# Nanobody design against a putative Se/S carrier protein

The target is a putative Se/S carrier protein-like domain-containing protein from the Terrabacteria group.

Target sequence: MPLRKKPACVIAFSSTSAAMAAEACFQERGLPGRIIPLPREISEGCGLSWKADPKDEEALTKALDDAGIAYDRTYLVTI

Starting nanobody, numbered sequentially: QVQLQESGGGLVQAGGSLRLSCAASGSIFNLEMFGWYRQAPGKQRELVAAIMYDGSTGYANSVKGRFTISRDNAANTVYLQMNSLKPEDTAVYYCNVWVEEGIFSYDQYWGQGTQVTVSS

This is the structural model for those sequences.
Amino acid sequence: MPLRKKPACVIAFSSTSAAMAAEACFQERGLPGRIIPLPREISEGCGLSWKADPKDEEALTKALDDAGIAYDRTYLVTI
Amino acid sequence: QVQLQESGGGLVQAGGSLRLSCAASGSIFNLEMFGWYRQAPGKQRELVAAIMYDGSTGYANSVKGRFTISRDNAANTVYLQMNSLKPEDTAVYYCNVWVEEGIFSYDQYWGQGTQVTVSS
Repeated sequence: MPLRKKPACVIAFSSTSAAMAAEACFQERGLPGRIIPLPREISEGCGLSWKADPKDEEALTKALDDAGIAYDRTYLVTI
Repeated sequence: QVQLQESGGGLVQAGGSLRLSCAASGSIFNLEMFGWYRQAPGKQRELVAAIMYDGSTGYANSVKGRFTISRDNAANTVYLQMNSLKPEDTAVYYCNVWVEEGIFSYDQYWGQGTQVTVSS
């Protein structure tokens, strides 16, 4: 199947610990997305990031805020 | 395509140690990140340790200070040293690798898994 790029939300984290805590939080809450390596085109953040559909960004960042998990910022990229 | 083969699992008493190995073969250029995941019965697969292409590492809070991920680039092998094992560490451990395929384009590959059982 040919690879087709689509808009995605990528959440960059301040540390690998935060990124891995975020995965646990999202899984516990049934939230969408997955861990990916931080794309090299994003120059800030740790080497782990979360990829999800842009429509889910608010739910994801709210969950991080509620759990006190630090993240750097979100990016809208085509991947 | 990348094939991953884990080894080193087994039965160990609490407080013991195991070292897992994961050998990568196939199209093994552009390996971006290796990870060790684990899955206990009835639970989702969780990332426990990762090592990025630049050698930086990350650990789940539940294993920090006890587990160490490392890689041997010449052998295309990643290791997970597991010390001070607890019954809660019992799971199937999977090796995973991310491969850069292009701009914002990554694929991941999984090994078959190796059972780690920690008895009290």

Nothing here is measured: the structures are predicted, and every outcome rests on a model's score for the interface.

## CDR2 and the neighboring loops

Problem: What happens when the binder's CDR2 takes Tyr53 to Arg and Gly58 to Lys?

Solution: The variant ranks far lower than the start, which remains the current lead. Tyr53 originally rests against target Arg40, and Gly58 grazes target Thr16 and Met20. An arginine facing Arg40 could be repelled, and lysine may not fit, but the model cannot place this binder reliably.

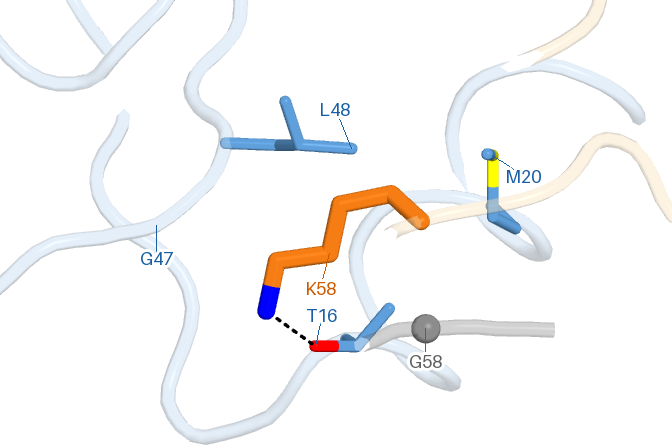
Gly58 to Lys near target Thr16, Met20, Gly47 and Leu48, with the old side chain gray, the new orange and target residues blue. Throughout, dashed lines are the polar contacts of just the one model drawn; the text goes by what most predictions agree on, which may be fewer bonds.

Problem: How does the binder fare with Asp54 to Asn and Ser56 to Asn in CDR2, plus Ser105 to Asn in CDR3?

Solution: The set is predicted to be beneficial and becomes the current lead. Asn54 settles against target Cys46, a contact Asp54 lacks, while positions 56 and 105 hold no lasting contact before or after. Binder Glu100 loses its salt bridge to target Arg40. A neutral amide may suit the cysteine's surroundings better than an acid, though no mutation is isolated.

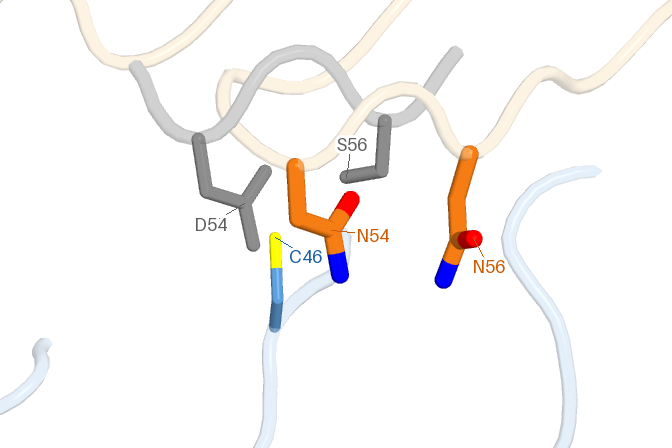
Asp54 to Asn and Ser56 to Asn, with target Cys46.

Problem: What follows from Glu32 to Arg in CDR1, Gly58 to Asp in CDR2 and Tyr106 to Arg in CDR3?

Solution: Predicted affinity is much lower. In the current lead, Glu32 pairs with target Arg40, while Tyr106 lies on target Pro39 and hydrogen bonds to Glu41 and the Arg40 backbone. No dependable pose emerges for the variant. Two new positive charges near Arg40 could be responsible, as could filling the space at Gly58.

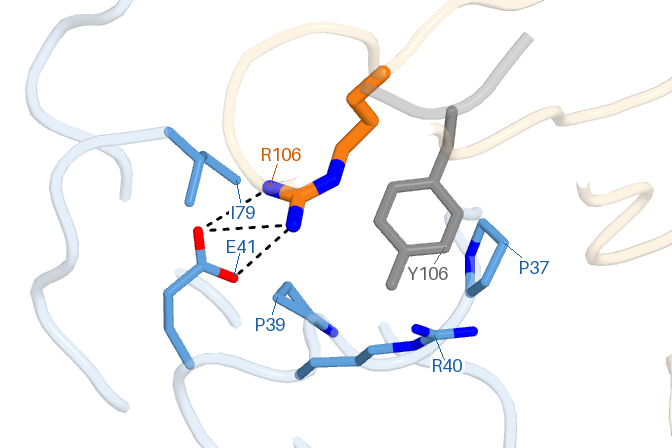
Tyr106 to Arg, with target Pro37, Pro39, Arg40, Glu41 and Ile79.

## The CDR3 loop

Problem: What do Trp98 to Asp, Ile103 to Tyr and Tyr106 to Asp do together?

Solution: The variant is inferior by the score. Asp98 gains a salt bridge to target Arg34 and still meets Pro37, but gives up tryptophan's contact with Ile36. Tyr103 reaches target Ile79 and Lys51, whereas Asp106 holds nothing steadily. The binder shifts, and CDR2 leaves target Cys46. The new contacts apparently cannot repay the loss of two aromatic rings.

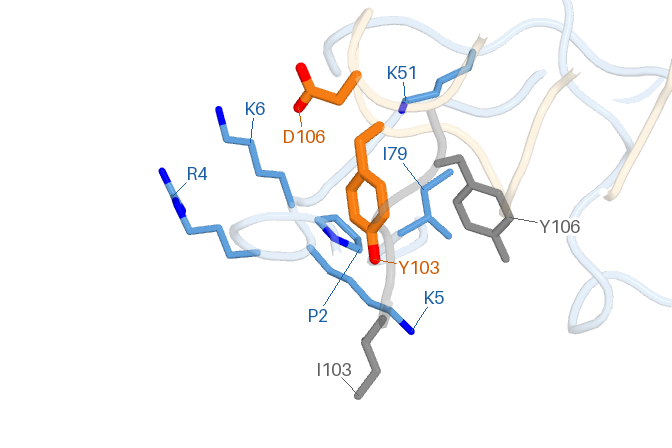
Ile103 to Tyr and Tyr106 to Asp near target Lys5, Lys51 and Ile79, with the old binder superimposed on the new pose.

Problem: What is the effect of Tyr106 to His alone?

Solution: This mutation is computed to be strongly unfavorable. Histidine only skims target Arg34 and Glu41, losing tyrosine's Pro39 packing and hydrogen bonds. Binder Phe104 also loses its backbone bond to target Glu41. The shorter, more polar ring probably cannot both cover the proline and reach the polar partners.

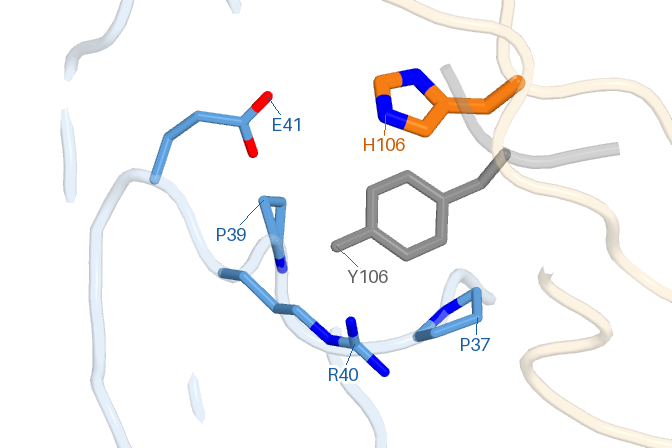
Tyr106 to His, with target Pro37, Pro39, Arg40 and Glu41.

Problem: And if Tyr106 to His comes with Ile103 to Thr?

Solution: The pair ranks lower than the current lead. His106 again lacks tyrosine's contacts, merely brushing target Arg34, and Thr103 loses isoleucine's faint touch on target Glu41. The contacts do not explain why the penalty is milder than with histidine alone.

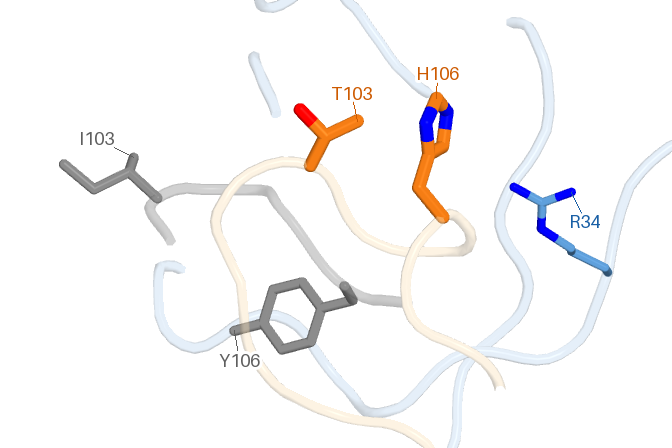
Tyr106 to His and Ile103 to Thr near target Arg34, with the old binder overlaid on the new pose.

## Along CDR2

Problem: Where does the binder land with Asn54 to Arg and Tyr59 to Lys in CDR2, plus Ile103 to Thr in CDR3?

Solution: Its predicted affinity is lower. Arg54 loses target Cys46, as do binder Met52 and Tyr53. Lys59 lacks tyrosine's backbone hydrogen bond to target Ser17, and Thr103 stays marginal. Long, charged side chains may unsettle CDR2 on this uncharged surface.

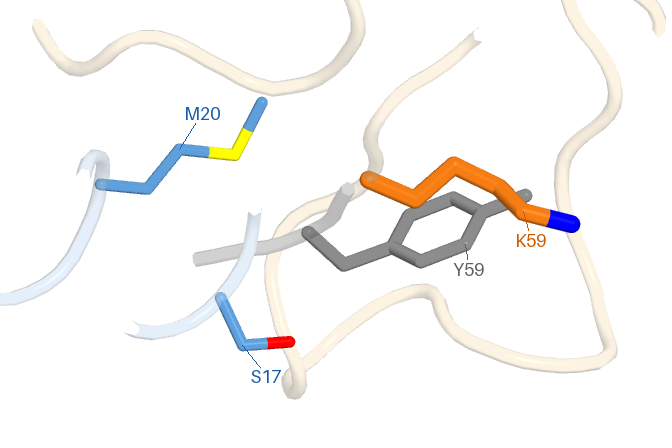
Tyr59 to Lys, with target Ser17 and Met20.

Problem: What comes of Glu32 to Asp in CDR1, with Met52 to Leu and Asn54 to Asp in CDR2?

Solution: The combination is predicted to be deleterious. Asp32 preserves the contacts with target Pro37 and Arg40, and Leu52 keeps target Gly47 and Leu48. However, positions 52, 53 and 54 all let go of target Cys46. This again suggests that the cysteine patch matters, without singling out a mutation.

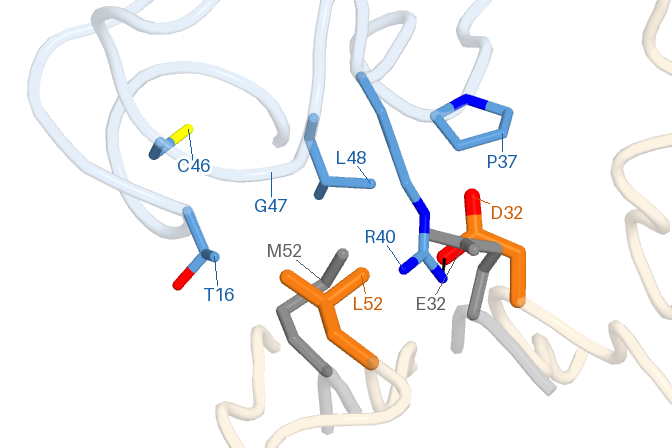
Met52 to Leu and Glu32 to Asp, with target Pro37, Arg40, Cys46, Gly47 and Leu48.

Problem: How do Met52 to Ile and Gly58 to Phe, with Tyr106 to Phe in CDR3, affect the ranking?

Solution: The variant ranks far lower. Phe58 presses on target Thr16, Gly47 and Leu48, while Ile52 retains only Cys46. The pose moves, and Phe106 ends up on target Ile36 and Pro37, away from tyrosine's partners. A ring in place of glycine may wedge the binder out of position.

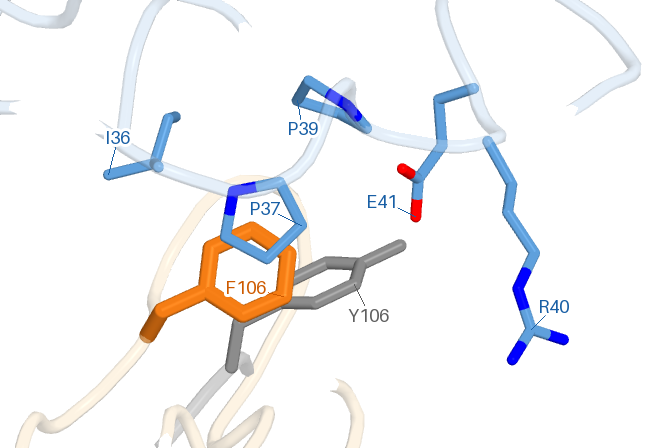
Tyr106 to Phe, with target Ile36, Pro37, Pro39, Arg40 and Glu41.

Problem: What about Ala50 to Gly and Tyr59 to Asn, both in CDR2?

Solution: Together they are computed to be highly unfavorable. Alanine lightly touches target Thr16, Met20 and Leu48; glycine brushes only Met20. Asn59 keeps the backbone bond to target Ser17, but distant binder Tyr106 loses its hydrogen bonds. The local changes hardly explain so large a drop, though smaller residues might support the fold less well.

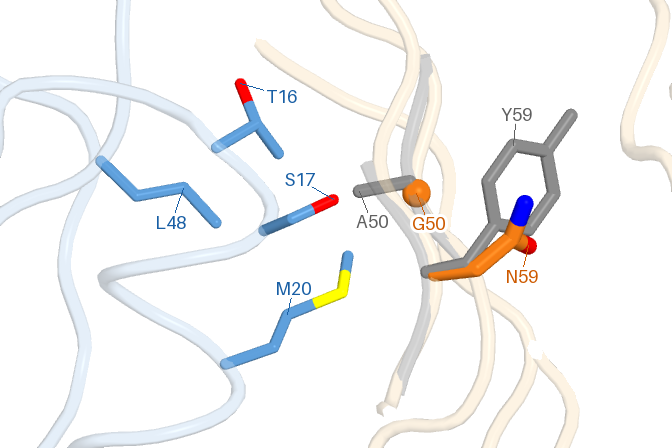
Tyr59 to Asn and Ala50 to Gly, with target Thr16, Ser17, Met20 and Leu48.

Problem: What does Gly58 to Thr do by itself?

Solution: It is greatly inferior by the score. Threonine packs against target Thr16 and Leu48, but binder Met52 loses target Leu48, Tyr53 loses Cys46, and framework Leu47 loses its backbone bond to target Glu23. Lys, Asp and Phe here also appear only in variants that fall sharply, so the site probably needs glycine's small size or backbone freedom.

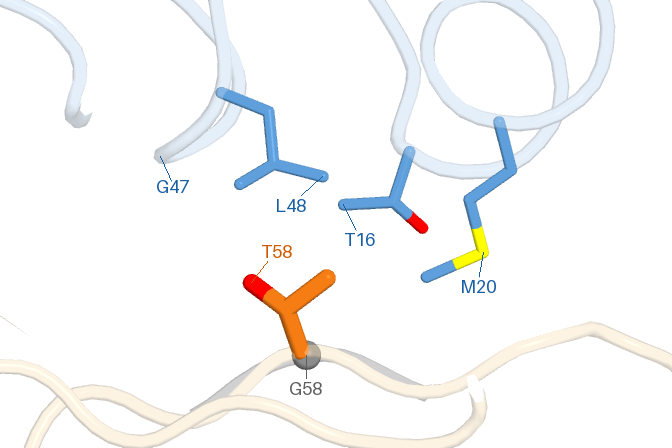
Gly58 to Thr near target Thr16, Met20, Gly47 and Leu48, with the old binder superimposed on the new pose.

## CDR3 beside target Arg40 and Glu41

Problem: How does Tyr106 to Phe perform without other mutations?

Solution: Predicted affinity is lower. The ring still covers target Pro39 and adds Pro37, but without a hydroxyl it cannot hydrogen bond to Glu41 or the Arg40 backbone. The penalty is smaller than for histidine alone, suggesting that both ring and hydroxyl contribute.

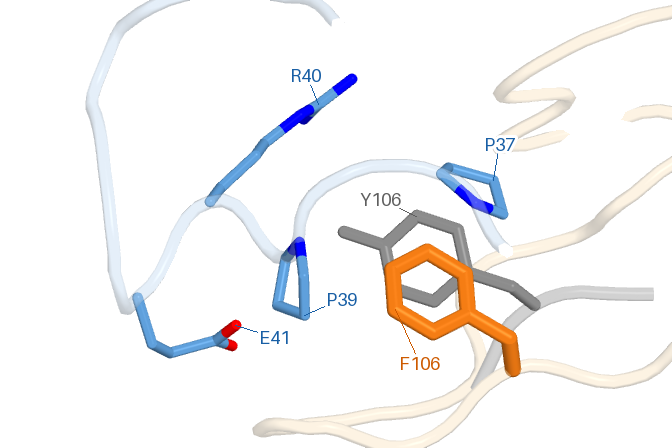
Tyr106 to Phe, with target Pro37, Pro39, Arg40 and Glu41.

Problem: What results from Glu100 to Tyr in the same loop?

Solution: The mutation is computed to be favorable, and this variant is now the current lead. Glu100 sits close to the like charge of target Glu41. Tyr100 instead hydrogen bonds to Glu41 and lies against Arg40, which binder Tyr53 releases. Exchanging repulsion for a hydrogen bond and ring packing likely explains the gain.

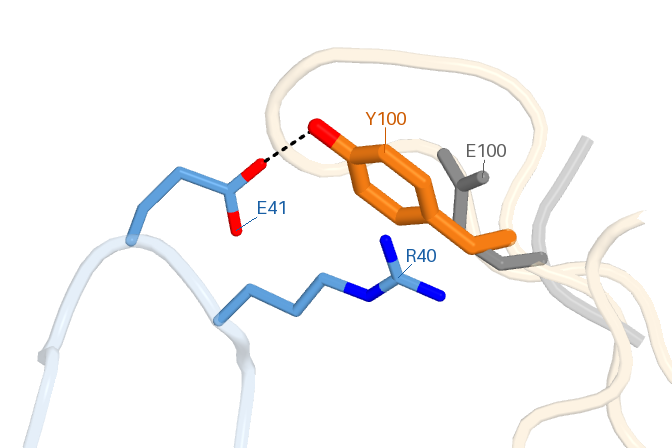
Glu100 to Tyr, with target Arg40 and Glu41.

## Across the binding loops

Problem: What does Met33 to Ser in CDR1 change?

Solution: It is predicted to be deleterious. Methionine spans target Pro37 and Leu48, whereas serine scarcely reaches Pro37. Binder Glu32 also slips off that proline, and Tyr106 loses its hydrogen bonds. A small polar residue seems to leave this hydrophobic patch underfilled.

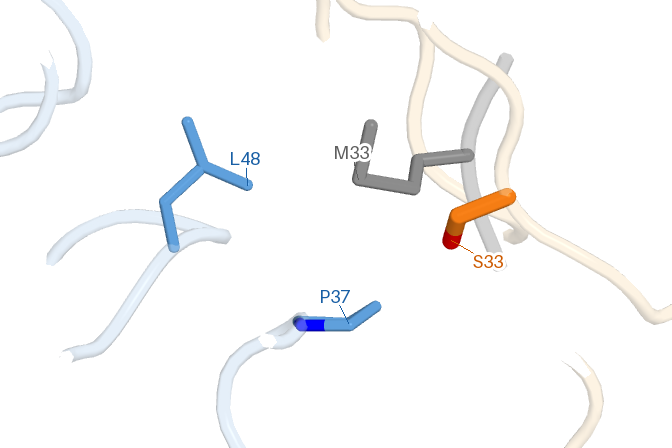
Met33 to Ser, with target Pro37 and Leu48.

Problem: How does CDR3 respond to Trp98 to Gly and Ile103 to Asp?

Solution: The variant ranks much lower. Glycine forfeits tryptophan's packing on target Arg34, Ile36 and Pro37. Asp103 forms a salt bridge with target Lys5 and a backbone bond to Glu41, but also brings its charge near that glutamate. Binder Tyr106 leaves target Pro39. Both the missing ring and the repulsion could contribute.

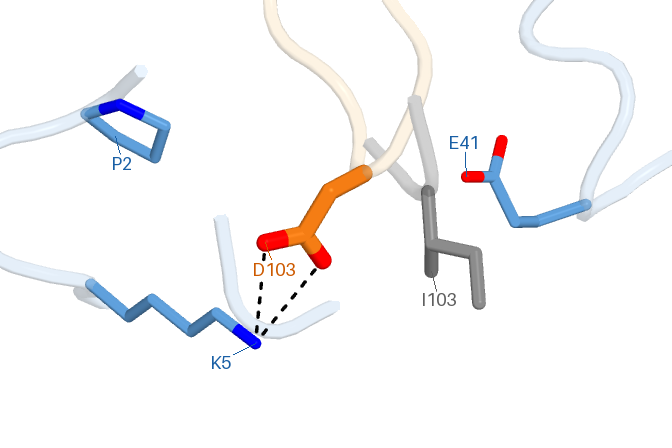
Ile103 to Asp, with target Pro2, Lys5 and Glu41.

Problem: What happens with Ile103 to Ala and Tyr106 to Asp?

Solution: This pair is inferior by the score. Ala103 meets target Lys5 in place of Glu41, and Asp106 trades tyrosine's contacts for a glancing one with target Arg34. The binder repositions, with Met52 and Tyr53 leaving target Cys46. As in the other Tyr106 replacements, losing that anchor is a plausible cause.

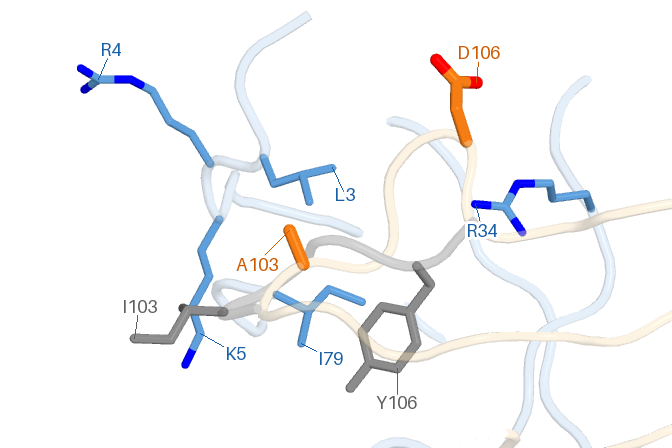
Tyr106 to Asp and Ile103 to Ala near target Lys5, Arg34 and Ile79, with the old binder overlaid on the new pose.

Problem: What do Met52 to Leu in CDR2 and Asn105 to Asp in CDR3 do together?

Solution: Predicted affinity is higher, making this the current lead. Leu52 holds target Cys46 and Gly47 but releases Leu48, and Asp105 loses a faint contact with target Lys5. Binder Thr57 gains a backbone bond to target Thr16 as Tyr59 loses its bond to Ser17. These exchanges do not clearly explain the gain. Leu52 also appears in the lower-ranking variant with Asp32 and Asp54, where Cys46 is lost, so its value may depend on context.

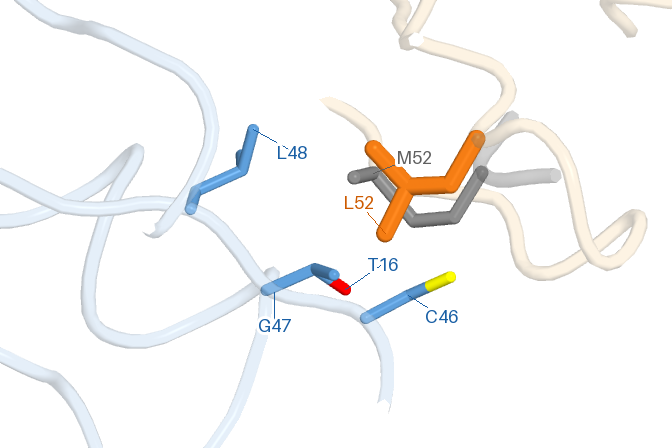
Met52 to Leu, with target Thr16, Cys46, Gly47 and Leu48.

## What the target wants

That last variant is the best overall, ranking far higher than the start with a confidently predicted interface. It carries Met52 to Leu, Asp54 to Asn, Ser56 to Asn, Glu100 to Tyr and Ser105 to Asp.

Final sequence: QVQLQESGGGLVQAGGSLRLSCAASGSIFNLEMFGWYRQAPGKQRELVAAILYNGNTGYANSVKGRFTISRDNAANTVYLQMNSLKPEDTAVYYCNVWVYEGIFDYDQYWGQGTQVTVSS

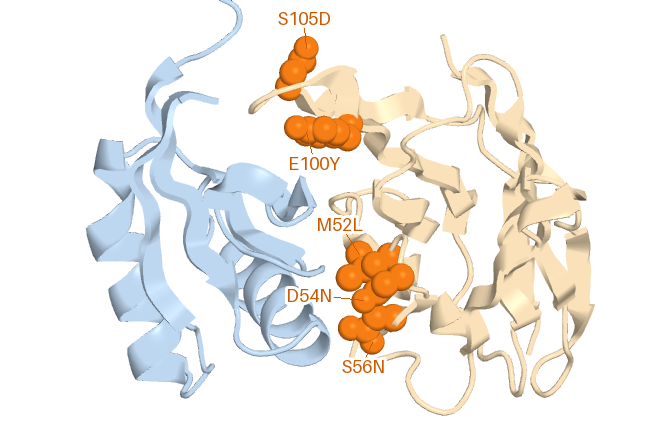
The final complex, with the target pale blue, the binder pale orange and side chains that differ from the start as orange spheres.

The predictions favor aromatic CDR3 residues over the target stretch from Ile36 to Ile42. Binder Tyr106 and Tyr100 combine ring packing with hydrogen bonds to target Glu41. Binder Trp98 covers target Ile36 and Pro37, and Phe104, never varied, reaches Pro39, Ile42, Val77 and Ile79.

In CDR1, they favor a long hydrophobic side chain at 33, with an acid retained at 32 opposite target Arg40. In CDR2, they favor glycine at 58 and uncharged residues at 52 to 54 against target Cys46. The unvaried framework residues Gln44, Arg45, Leu47 and Lys64 meet the target helix running from Ser17 to Gln27.

The predictions argue against adding a side chain at 58, replacing Tyr106, shrinking Met33 or Trp98, or bringing like charges near target Arg40 and Glu41. New salt bridges do not rescue the variants that give up aromatic packing.